Designing a minibinder against a bacterial TraR/DksA family transcriptional regulator

A protein surface that mixes aliphatic and charged side chains poses a chemical problem: a partner must exclude water from the nonpolar groups without burying charges that it cannot pair. The largely helical site considered here, on a bacterial TraR/DksA family transcriptional regulator, is such a surface.

Target sequence: MKKYEAIRQKLLQRRELLVKRMQEIAQQQQRAEGPLSQDFAEQATEREHEEVLDALGEAGRLELSQINRTLERIDSDEYGICAECGEPIAEARLEVLPNSEYCISCAERHDH

Starting minibinder, 75 residues: SRLRRRLREILRRMSRRQLRILAYKLIYNGQVTIKIEDGVYIKAQLDDDGDNIIFTILDKDGDVESITVPLSAIQ

Structure prediction before any mutation:
């Protein structure tokens, strides 16, 4: 538990930031819901903007889910251990991908 | 290094749309992780000042390398 306290605190701070950003994205999505312009060029621009907002929302929701799951693994002393094979996850992998649940060997079967 | 060259090549091949979405994710979310292929990932995050992007690549062997690029270069 104490071994990963610095990572835990960073994930908590990250979660708080993402919640704020997701609220801002949702507000922008509501403003974009008005009728589409009849001008074809303007419709293309409006659709591109909606696509960007959707991508941001999807990415944020996925990361929040991953953070919550990672915090649960830290709290249950399972963090840093591959959920499939039980081997330690490489430190370099955890530094780049702090939400990793699998070692590099097992990750190919559970990649998402 | 060889891994740094691979990272630069991957970034050079990104489409305008991909770069635009990356920029929005960095500005709004502060970081983004991209899966390149099985076992190969790139993490992009803003530096402390928010002026630069730190790109970090993780390969299948667990090797890690980073480069720093101005945020203005992808806007």
């Amino acid at each position: 538990m104490k071994k990963y306290e610095a990572i835990r605190q960073k994930l908590l701070q990250r979660r708080e930031l993402l919640v704020k950003r997701m609220q801002e994205i949702a507000q922008q999505q509501q403003r974009a819901e008005g009728p589409l312009s009849q001008d074809f060029a303007e419709q293309a621009t409006e659709r591109e903007h909606e696509e960007v907002l959707d991508a941001l929302g999807e990415a944020g929701r996925l990361e929040l889910s991953q953070i919550n799951r990672t915090l649960e693994r830290i709290d249950s002393d399972e963090y840093g251990i591959c959920a499939e094979c039980g081997e330690p996850i490489a430190e370099a992998r955890l530094e780049v991908l702090p939400n990793s649940e699998y070692c590099i060997s097992c990750a190919e079967r559970h990649d998402h | 290094s060889r891994l740094r060259r691979r990272l630069r090549e991957i970034l050079r091949r990104m489409s305008r749309r991909q770069l635009r979405i990356l920029a929005y994710k960095l500005i709004y979310n502060g970081q983004v992780t991209i899966k390149i292929e099985d076992g190969v990932y790139i993490k992009a995050q803003l530096d402390d000042d928010g002026d630069n992007i730190i790109f970090t690549i993780l390969d299948k062997d667990g090797d890690v390398e980073s480069i720093t690029v101005p945020l203005s270069a992808i806007q």

All structures and binding outcomes described here are computed by a model, and none has been measured. Each candidate is made from the running best, initially the starting design, and compared with it. Residues belong to the binder unless identified as the target's.

1. For the p.Tyr28Glu + p.Lys35His variant, binding to the target is predicted to be worse. Tyr28, in helix 2, originally rests against target Arg21 and makes a backbone hydrogen bond to it, while Lys35, in strand 1, forms a salt bridge with target Asp111. The candidate cannot be placed reliably on the target. Losing either the ring or the positive charge could be responsible, and neither mutation is kept.

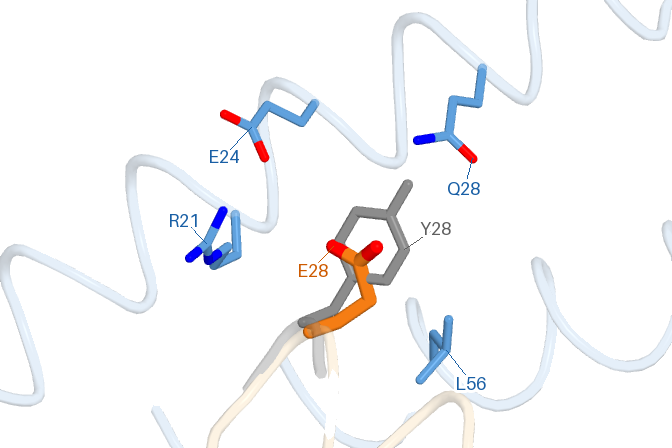
The p.Tyr28Glu site, with the old side chain in gray, the new one in orange, and target Arg21, Glu24, Gln28 and Leu56 in blue. Dashes in these pictures mark polar contacts in a single prediction; the description keeps to bonds found in a majority of the models.

2. According to the structural model, p.Tyr24Phe + p.Lys25Glu decreases binding to the target. In helix 2, Tyr24 covers target Val52 and Lys25 lies against target Leu56; after mutation, no dependable binding mode emerges. Glutamate offers a leucine less hydrocarbon than lysine does, but that possible cost cannot be separated from removal of the tyrosine hydroxyl.

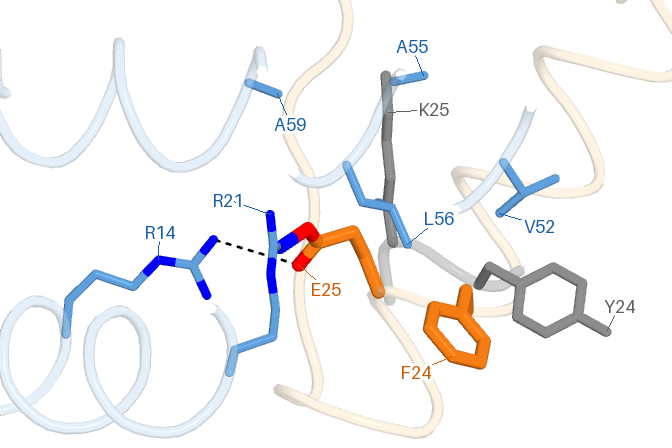
Mutations p.Tyr24Phe + p.Lys25Glu, with target Val52, Ala55, Leu56 and Ala59.

3. As a result of p.Lys43Val, predicted affinity toward the target is lost. Lys43, in strand 2, contacts target Val96, whereas the candidate's placement is too uncertain to assign contacts. A short, branched valine may lack the reach of lysine's methylene chain.

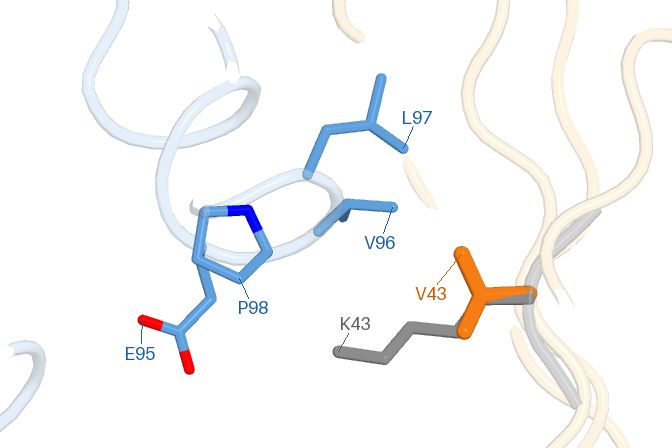
Mutation p.Lys43Val, with target Glu95, Val96, Leu97 and Pro98.

4. For the p.Thr33Leu + p.Asp61Asn variant, modelled binding is about the same. Leu33, in strand 1, settles against target Leu97, which threonine only grazed, and loop residue 61 stays at the fringe of target Ile104. Lys43 gains a hydrogen bond to the backbone of target Val96, but Asn29 loses contact with target Leu18. These changes may offset one another, and the starting design remains the running best.

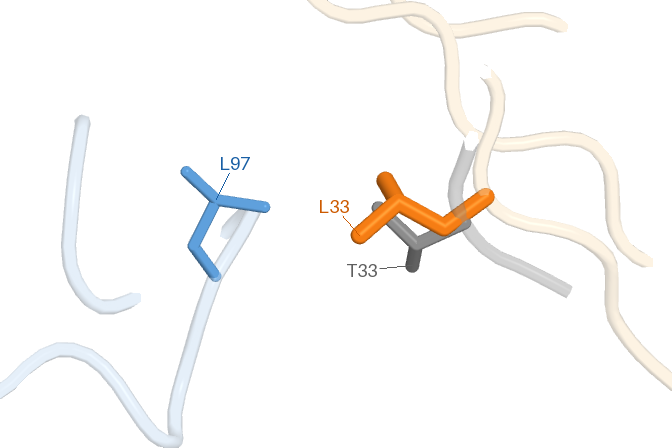
Mutation p.Thr33Leu, with target Leu97.

5. The structural model indicates that p.Arg20Tyr decreases binding. Arg20, in helix 2, forms a salt bridge with target Glu48, which a neutral tyrosine cannot reproduce. The missing charge is a likely cause, although the candidate yields no trustworthy complex to inspect.

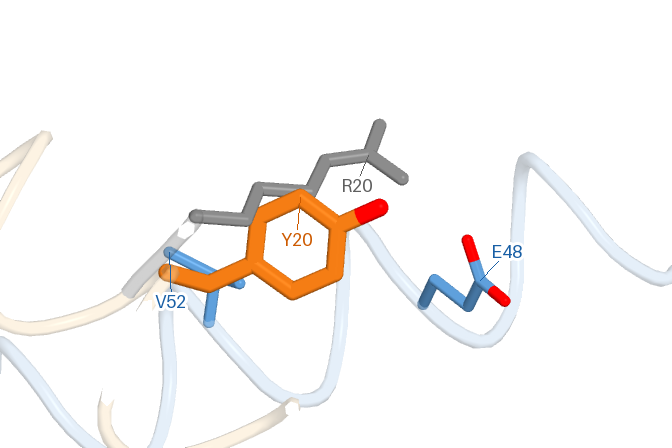
Mutation p.Arg20Tyr, with target Glu48 and Val52.

6. As a result of p.Val64Met, computed affinity falls. Val64, in strand 4, sits against target Val96, and with methionine the binder's position becomes uncertain. Both side chains are nonpolar, so this contact may depend on valine's compact shape.

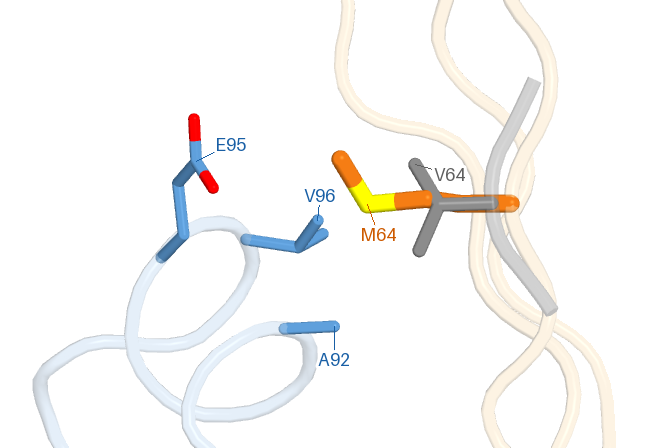
Mutation p.Val64Met, with target Ala92, Glu95 and Val96.

7. For the p.Gly39Ile + p.Gly62Asp variant, the interface is predicted to bind better. Both glycines scarcely reach the target. Now Ile39, in a loop, leans on target Glu108, while Asp62, in strand 4, meets target Ala90, Arg93 and Ile104 and forms a salt bridge with the arginine. Elsewhere, Lys25 reaches target Ala59, and Lys43 and Thr56 add contacts with target Val96. The new side chains plausibly fill unused space, though this comparison cannot divide the credit. Both mutations enter the running best.

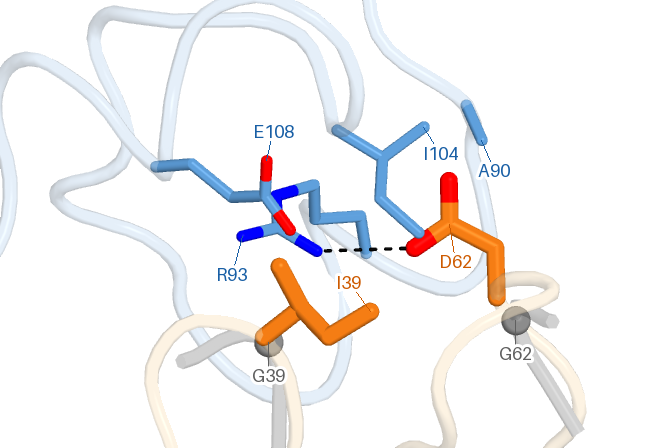
Mutations p.Gly39Ile + p.Gly62Asp, with target Ala90, Arg93, Ile104 and Glu108.

8. According to the structural model, p.Lys60Arg leaves binding essentially unaffected. Either side chain at this loop position carries a positive charge and only brushes target Ile104. The running best is unchanged.

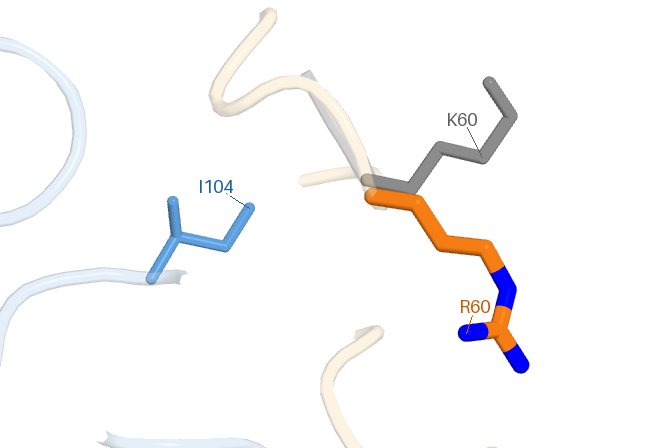
Mutation p.Lys60Arg, with target Ile104.

9. As a result of p.Asn29Phe, predicted affinity is gained. Asn29, in helix 2, contacts target Leu18 and makes a backbone hydrogen bond to target Arg14. Phenylalanine preserves both interactions and extends to target Arg21, Ile25, Leu56 and Gly60. Burying a ring in this largely nonpolar pocket between helices probably explains the gain. Nearby, Tyr28 trades its packing against target Arg21 and its hydrogen bond to target Glu24 for a hydrogen bond to target Gln28. The mutation is carried forward.

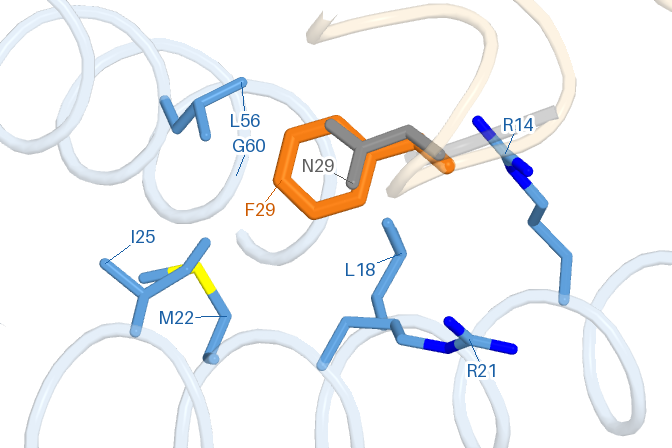
Mutation p.Asn29Phe, with target Arg14, Leu18, Arg21, Ile25, Leu56 and Gly60.

10. For the p.Phe29Trp variant, binding is expected to be much the same. Tryptophan keeps the phenylalanine contacts, reaches target Met22 and donates a hydrogen bond to the backbone of target Leu56. Neighbouring contacts shift, however, with Ile21 leaving target Ala55 and Tyr24 leaving target Leu56. Accommodating the larger ring may cost as much as it returns, and Phe29 stays.

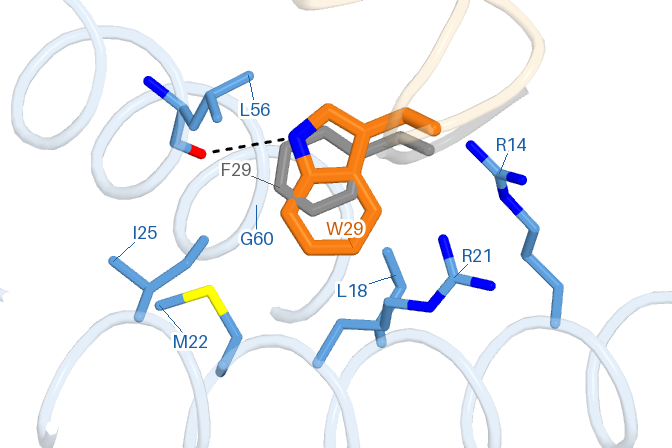
Mutation p.Phe29Trp, with target Leu18, Arg21, Met22, Ile25 and Leu56.

11. In the structural model, p.Ile39His leaves binding about level. In the running best, Ile39 touches target Ile104, Ala107 and Glu108. Histidine gives up the alanine contact but adds a hydrogen bond to the glutamate, apparently an even exchange. Ile39 is retained.

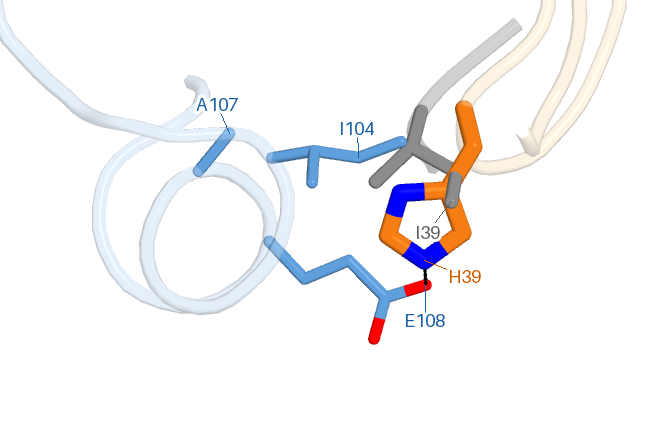
Mutation p.Ile39His, with target Ile104, Ala107 and Glu108.

12. As a result of p.Asp62Gly, computed affinity is neither appreciably gained nor lost. The reversion removes the salt bridge to target Arg93 and the surrounding packing, leaving a glancing contact with target Ile104. The ion pair may barely repay the cost of displacing water. This suggests that Ile39 mattered more in candidate 7, although Phe29 has since changed the background. Asp62 remains in the running best.

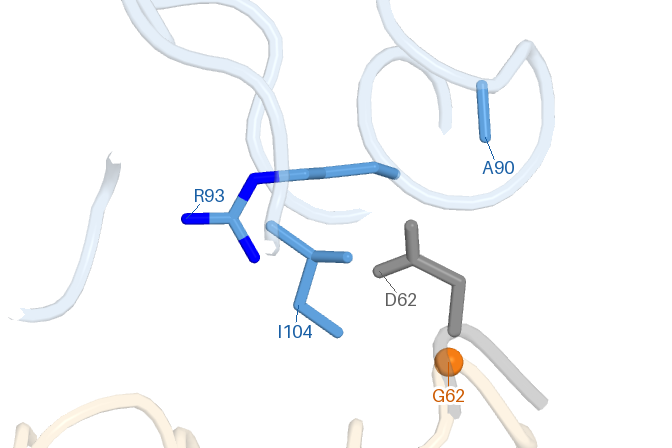
Mutation p.Asp62Gly, with target Ala90, Arg93 and Ile104.

13. For the p.Arg17Leu variant, predicted binding hardly differs. Arg17, in helix 2, pairs with target Glu51 in the starting design but only skims it in the running best, so there may be little to lose. Leucine lies against target Glu48 and Glu51, and Arg16 gains a salt bridge to target Glu48. The mutation is not adopted.

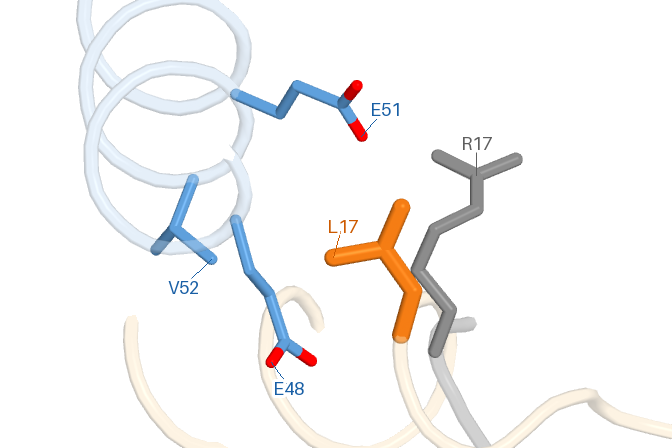
Mutation p.Arg17Leu, with target Glu48, Glu51 and Val52.

14. According to the structural model, p.Lys60Arg increases binding to the target. The same mutation was neutral in candidate 8, before Phe29 was present. Lysine and arginine again make only marginal contact with target Ile104, so the contacts do not explain the result. Arg60 joins the running best.

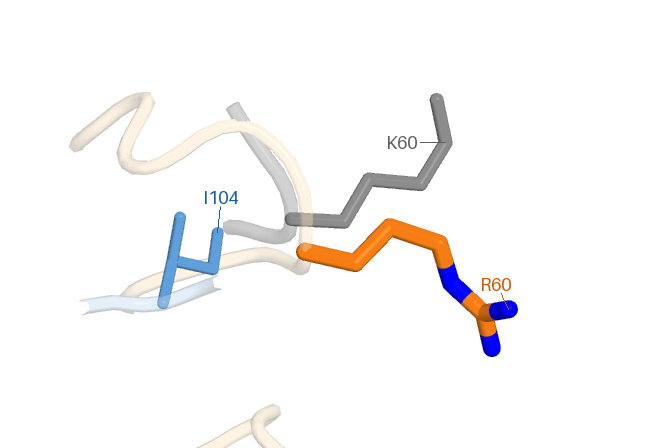
Mutation p.Lys60Arg, shown with target Ile104.

15. As a result of p.Tyr28Arg, modelled affinity is lost. Tyr28 now covers target Ile25 and Leu56. Arginine keeps the hydrogen bonds to target Arg21 and Gln28 and adds a salt bridge to target Glu24, but it gives up that nonpolar packing and brings a positive charge close to target Arg21. These costs probably outweigh the new ion pair, and Tyr28 is kept.

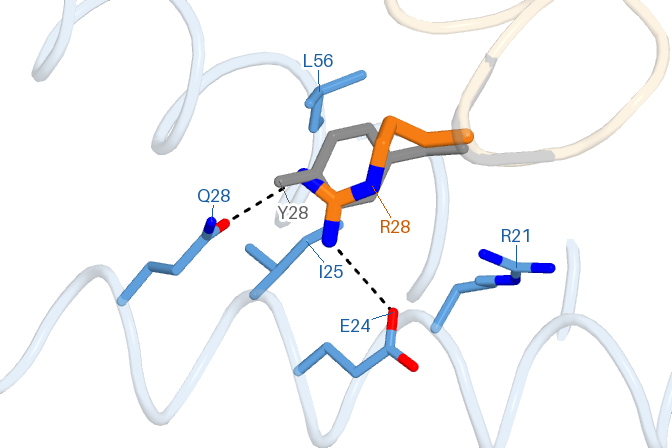
Mutation p.Tyr28Arg, with target Arg21, Glu24, Ile25, Gln28 and Leu56.

16. For the p.Gln31Ser variant, the interface is predicted to bind worse. Gln31, in strand 1, lies along target Arg14 and makes a backbone hydrogen bond to it. Serine retains that bond but replaces the packing with another hydrogen bond, which seems a poor substitute for the longer side chain's surface. The running best is unchanged.

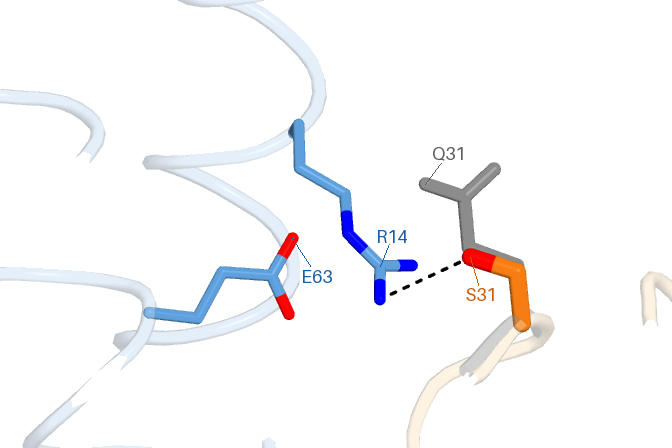
Mutation p.Gln31Ser, with target Arg14 and Glu63.

The best design overall is candidate 14, which carries p.Asn29Phe + p.Gly39Ile + p.Lys60Arg + p.Gly62Asp. It is predicted to bind far better than the starting design, and its interface is modelled with confidence.

Final sequence: SRLRRRLREILRRMSRRQLRILAYKLIYFGQVTIKIEDIVYIKAQLDDDGDNIIFTILDRDDDVESITVPLSAIQ

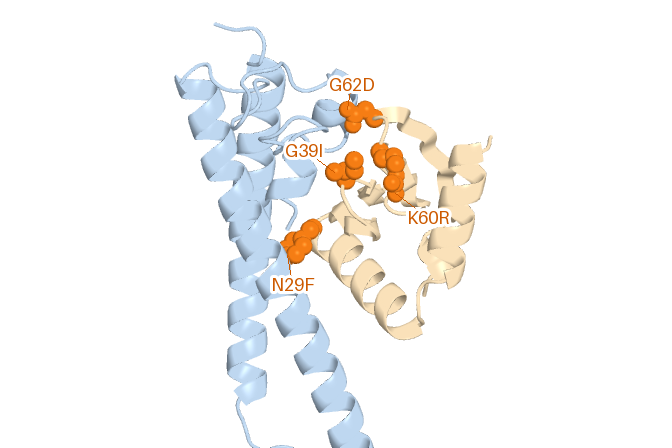
The final complex, with the target in pale blue, the binder in pale orange, and side chains that differ from the starting design as orange spheres.

The predictions favor a binder that covers this target's nonpolar patches with side chains of suitable size. In helix 2, that means an aromatic residue at position 29 among target Leu18, Ile25 and Leu56, where phenylalanine and tryptophan serve about equally. It also means tyrosine at position 28 and a positive charge at position 20, facing target Glu48. On the strands, they favor glutamine at position 31 along target Arg14, and a long lysine at position 43 and a compact valine at position 64 against target Val96. Loop position 39 accepts isoleucine or histidine near target Glu108. Asp62 appears dispensable, and the benefit of Arg60 is inconsistent and unexplained.

The predictions argue against shortening residues 31 or 43, lengthening residue 64, or replacing the ring at position 28 with a positive charge beside target Arg21. Tyr24, Lys25 and Lys35 are prudent to keep, though each was mutated only as part of a pair. At this site, an added hydrogen bond or salt bridge is not expected to improve binding when it comes at the expense of packing.